The target is the Mop domain of molybdenum import ATP-binding protein ModC 1 from Bradyrhizobium diazoefficiens.

Target sequence: ASSILNVFRARITASLPHGDAEVTLVLTLETGHSGVPLLARITRRSFDALRLSIGAEVFAEELCGKLGDDG

Starting minibinder sequence: MSLKELARELVDLLSDENWEKNFEKIRKTARKIRKLGVKDEELEFDDGSHVDVFISEDGTLNINVFPSKSTLFVLSLSKDGFLSIVKIRR

Predicted complex (target, then binder):
Amino acid sequence: ASSILNVFRARITASLPHGDAEVTLVLTLETGHSGVPLLARITRRSFDALRLSIGAEVFAEELCGKLGDDG
Amino acid sequence: MSLKELARELVDLLSDENWEKNFEKIRKTARKIRKLGVKDEELEFDDGSHVDVFISEDGTLNINVFPSKSTLFVLSLSKDGFLSIVKIRR
Repeated sequence: ASSILNVFRARITASLPHGDAEVTLVLTLETGHSGVPLLARITRRSFDALRLSIGAEVFAEELCGKLGDDG
Repeated sequence: MSLKELARELVDLLSDENWEKNFEKIRKTARKIRKLGVKDEELEFDDGSHVDVFISEDGTLNINVFPSKSTLFVLSLSKDGFLSIVKIRR
């Protein structure tokens, strides 16, 4: 791949509540057939502040890894 | 360092346009936050940014960092040190 950044158009397809204060967003990437959604655990405050809604289109990027100097 | 100072550091590191280069610093800062033992905290700063820190049932440390009105970073640090950062922008 020639891209330095893996920024994807995504759509919020679901929000899964965890009590009254938190939700998990399900972000479906618009990059063909990968099919694996991104999950993001957020507070209700964060959901409201960004004015998110089910069906909203957003731009998403994920970066993952383990702490390299774990000791 | 206090929670407020560590959270401020996260806002600064994630506000960098090239925040991905700060991944290891962000991971270390999140680890320091975990060592404080906080469970559910909301922080706001004078510039309008905010940070929410909370623990999931499986022990994952979650940090929502909102450096601006249009961008949210969702940090998840598992018990075994795996960090995931999801950037969401309108």

Every structure and every effect on binding described here comes from computation rather than measurement.

## Step 1: Helix 2 and strand 5

Together, E20D, E24K, R27M and V86I are predicted to strengthen binding over the starting design. On binder helix 2, E20 lies near the like-charged target E61, whereas the shorter D20 hydrogen-bonds to target S3, which may relieve repulsion. M27 rests against target K66 and L67, in a region R27 only grazes, while K24 finds no lasting partner. On strand 5, I86 keeps valine's contact with target E62 and also reaches the hydrophobic L38. Their separate contributions are unknown, and all four pass into the template, the best design so far.

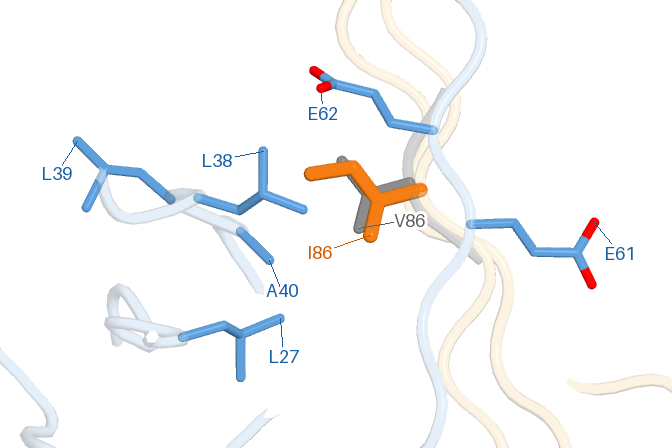
V86I near target L38 and E62, with the old side chain gray, the new one orange and target residues blue. In every panel, a dashed line is a polar contact in that particular model; the text counts only contacts that most of the models share.

## Step 2: Two tryptophans

D52W with I88W is predicted to weaken binding greatly. In the template, D52 on strand 2 hydrogen-bonds to target T43 and forms a salt bridge with R45, while the binder's I88 on strand 5 nestles against target L27, L50 and V58. Tryptophan may be too bulky for either site, but the variant cannot be placed reliably on the target. Neither change is kept.

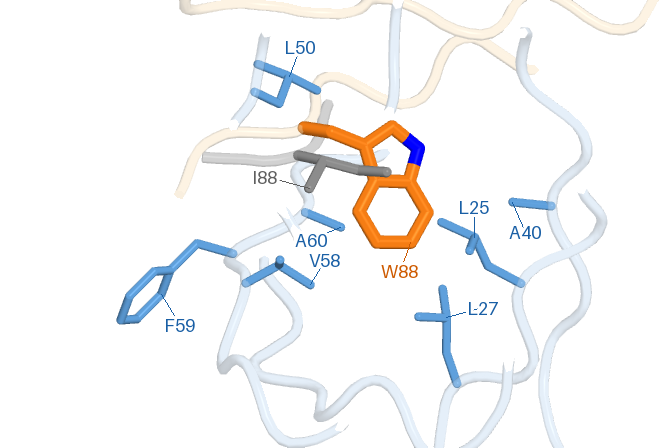
I88W among target L27, L50 and V58.

## Step 3: Acids on strands 1 and 2

Predicted binding weakens with E42S and D52F. Binder position 42 only brushes target R45 in either form. F52 lies against target T43 and R45 but cannot supply aspartate's hydrogen bond or charge pairing, which is the likelier cause. The template stands.

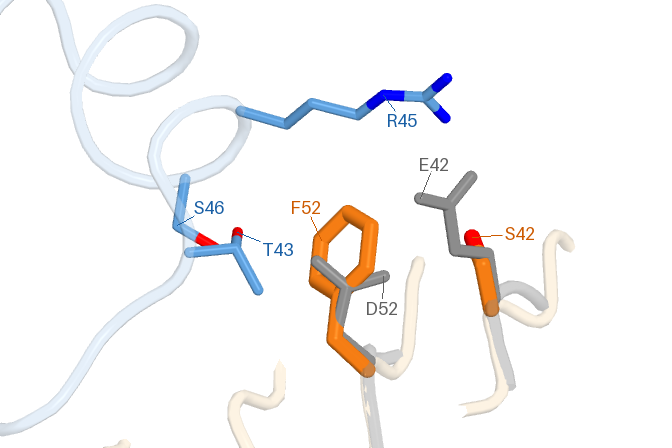
D52F and E42S beside target T43, R45 and S46.

## Step 4: Leucine at position 50

H50L leaves predicted binding about the same. Histidine and leucine both lean on target R45 from strand 2, suggesting that this contact needs no polar ring. The change is not adopted here.

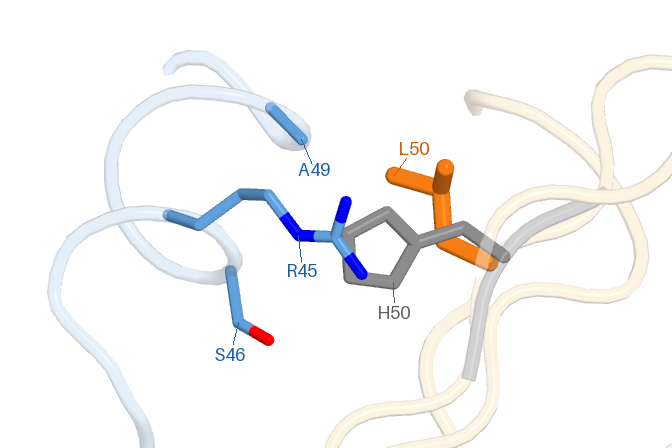
H50L with target R45, S46 and A49.

## Step 5: Positions 52 and 85

Combining D52Q and I85Y is predicted to weaken binding sharply. The binder's Q52 hydrogen-bonds to target T43 and S46, but a neutral amide forfeits the salt bridge to R45. On strand 5, Y85 keeps the backbone bond to target L63 and now presses against that residue, while binder W19 loses touch with target L5 and L63. Lost charge, crowding or both could be responsible, and the pair is dropped.

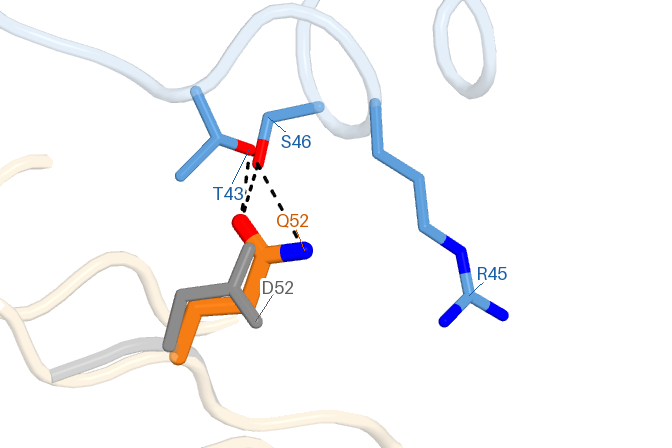
D52Q facing target T43, R45 and S46.

## Step 6: Positions 57 and 87

E57Q and K87Y together are expected to weaken binding. Binder loop position 57 has no stable target contact before or after. On strand 5, Y87 preserves the backbone bond to target E61 and adds contact with V7, but gives up lysine's salt bridge to E61, plausibly a poor trade. The template is unchanged.

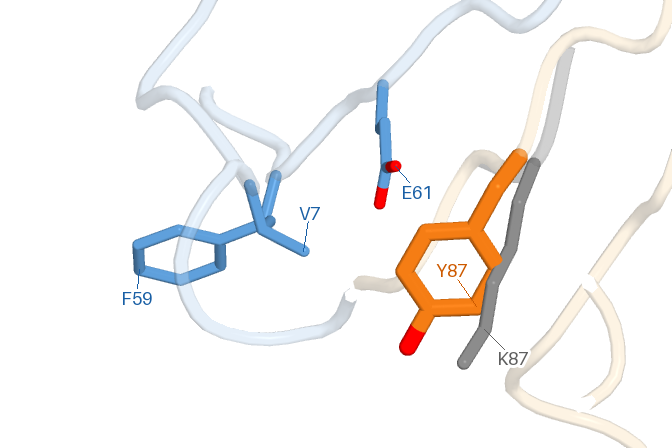
K87Y alongside target V7, F59 and E61.

## Step 7: Positions 40 and 50

D40F and H50L together are predicted to strengthen binding. On strand 1, D40 has no lasting partner, whereas F40 covers target A21 and T43, probably burying their methyl groups. Binder L50 takes over histidine's contact with target R45. Since H50L alone makes little difference on the same template, the gain points to D40F. Both changes are carried forward.

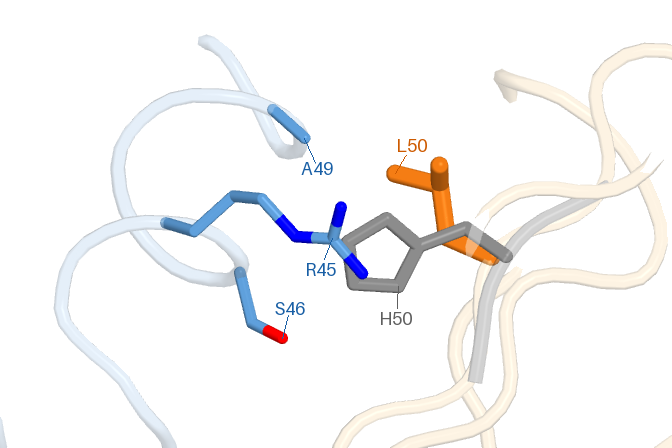
H50L next to target R45, S46 and A49.

## Step 8: Strands 2, 3 and 5

Modelled binding weakens greatly with D52W, F66Y, K87V and R89V. W52 still touches target T43 and R45 but loses aspartate's polar bonds, while binder Y66 adds a hydrogen bond to the backbone of target A49. The valines maintain strand 5's backbone pairing, yet surrender the salt bridge to target E61 and the packing against F59. Lost charge pairing may contribute, though no change is isolated. None is retained.

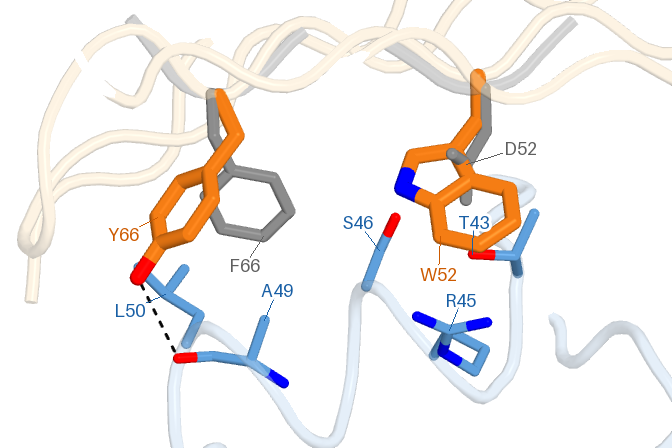
D52W and F66Y with target T43, R45, A49 and L50.

## Step 9: Tyrosine on strand 1

E42Y alone is predicted to weaken binding severely. Like glutamate, the tyrosine lies against target R45, and it even adds a hydrogen bond. Nearby, however, binder L43 loses its backbone bond to target R45, and binder F40 parts from target A21. The ring may unseat strand 1, although these shifts do not clearly explain so large an effect. The template keeps E42.

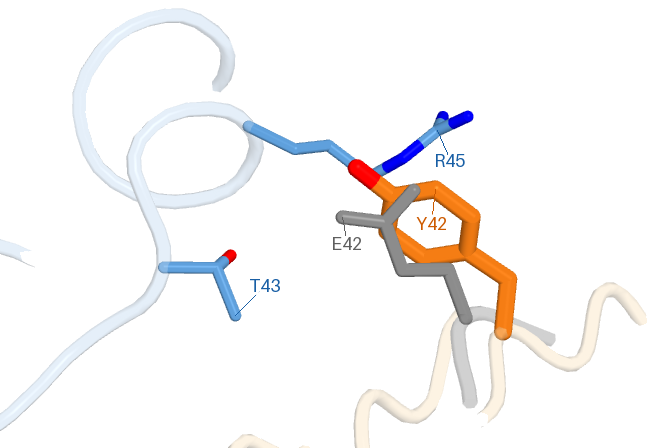
E42Y beside target T43 and R45.

## Step 10: Valine on strand 3

F66V is predicted to strengthen binding. Phenylalanine spans S46, A49 and L50 of the target helix, while valine touches only L50. Meanwhile, binder L72 gains contact with target I42 and S46, and binder F40 with target E22. The smaller side chain may let the surrounding sheet settle more closely. V66 joins the template.

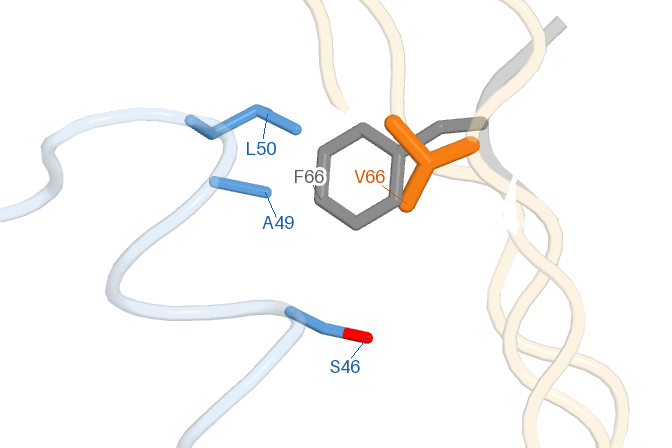
F66V against target S46, A49 and L50.

## Step 11: Charges on helix 2

With K21E and M27K, predicted binding is essentially unchanged. Binder position 21 exchanges contact with target S2 for a hydrogen bond to S3. K27 bonds to the backbone of target K66, replacing methionine's packing against K66 and L67. These trades may roughly cancel, and the template stays as it is.

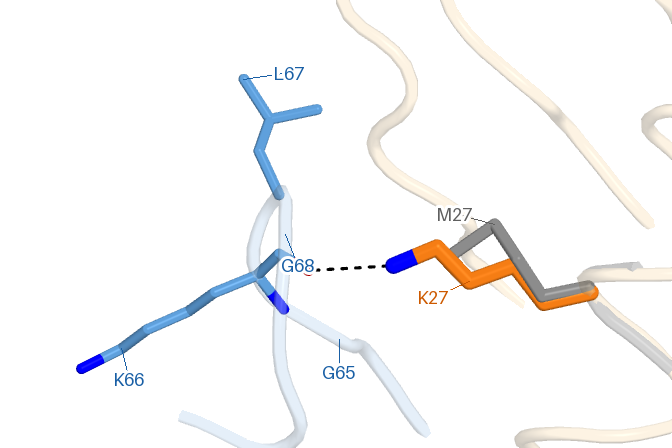
M27K near target G65, K66, L67 and G68.

## Step 12: Tyrosine on strand 2

V51Y has little effect on computed binding. V51 scarcely reaches target R45, and Y51 hydrogen-bonds to it through the binder backbone, so the ring itself appears to add little. V51 remains.

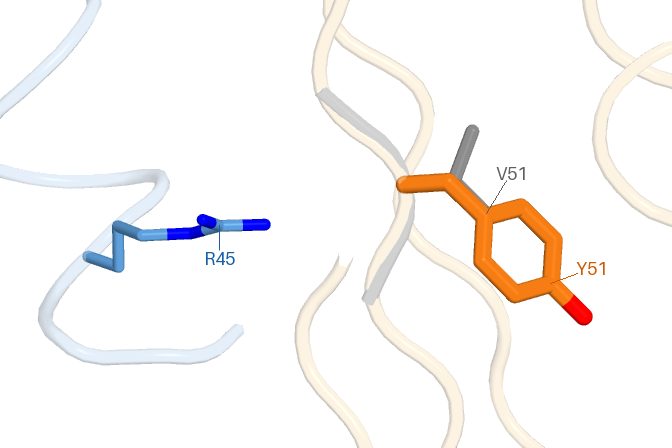
V51Y next to target R45.

## Step 13: Positions 64 and 83

N64W with L83W is predicted to weaken binding greatly. On strand 3, N64 hydrogen-bonds to target S46 and the backbone of R41 and T43; of these bonds, W64 keeps only that to R41. On strand 5, W83 retains its backbone bond to target G65 and spreads over S3 and L63 through L67, but binder F23 loses target C64 and G65. The added bulk seems to displace better-fitting interactions, and both changes are discarded.

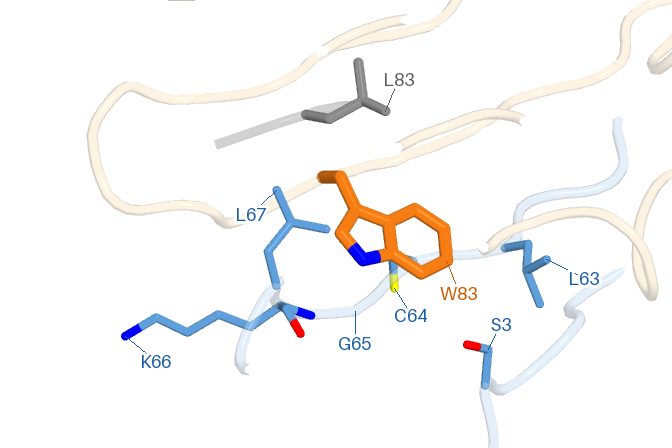
L83W with target S3 and L63 through L67.

## Step 14: Shorter side chains

K24D, L50G, F82D and I88V leave expected binding about level. Binder position 24 still touches target L67, while G50 all but loses target R45. D82 meets target K66 in place of phenylalanine's partners C64 and G65, and V88 keeps target V58 but not L27. These sites seem to tolerate trimming, although opposing effects could be hidden. The template is retained.

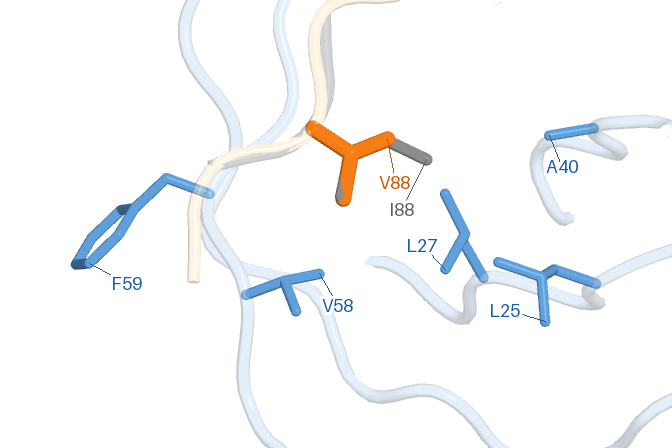
I88V among target L25, L27 and V58.

## What the predictions favor

The best design overall is that of step 10, carrying E20D, E24K, R27M, D40F, H50L, F66V and V86I. It is predicted to bind far more strongly than the start, with a confidently modelled interface.

Final sequence: MSLKELARELVDLLSDENWDKNFKKIMKTARKIRKLGVKFEELEFDDGSLVDVFISEDGTLNINVVPSKSTLFVLSLSKDGFLSIIKIRR

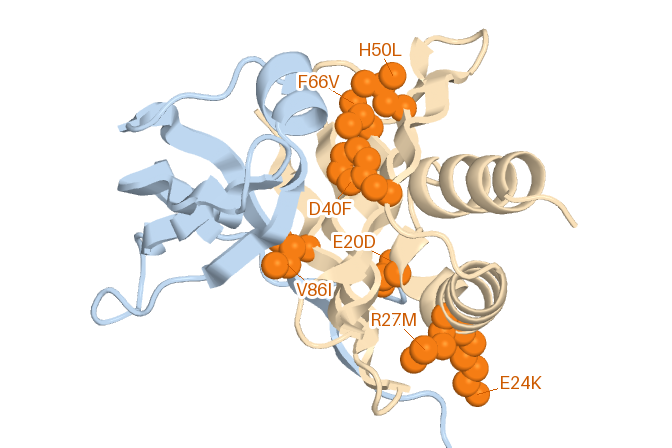
The final complex, with the target pale blue, the binder pale orange and side chains that differ from the start as orange spheres.

The predictions favor a binder whose strand 5 pairs through the backbone of positions 83, 85, 87 and 89 with target G65, L63, E61 and F59. Hydrophobic binder residues W19, F23, M27, I86 and I88 flank this seam, and K87 complements target E61. Around target R41 to S46, they favor compact polar residues, the binder's D52 and N64, although the evidence for these and K87 comes from combined changes. The clearest preferences are phenylalanine over aspartate at binder position 40 and valine over phenylalanine at 66, while 21, 24, 50 and 51 appear permissive.

The predictions disfavor tyrosine at binder position 42, and combinations that remove the charge at 52 or place large aromatics at 64, 83, 85, 87 or 88. Added bulk seems to help where it reaches unused target surface, and to hurt where it disturbs existing polar bonds or a neighbor's packing.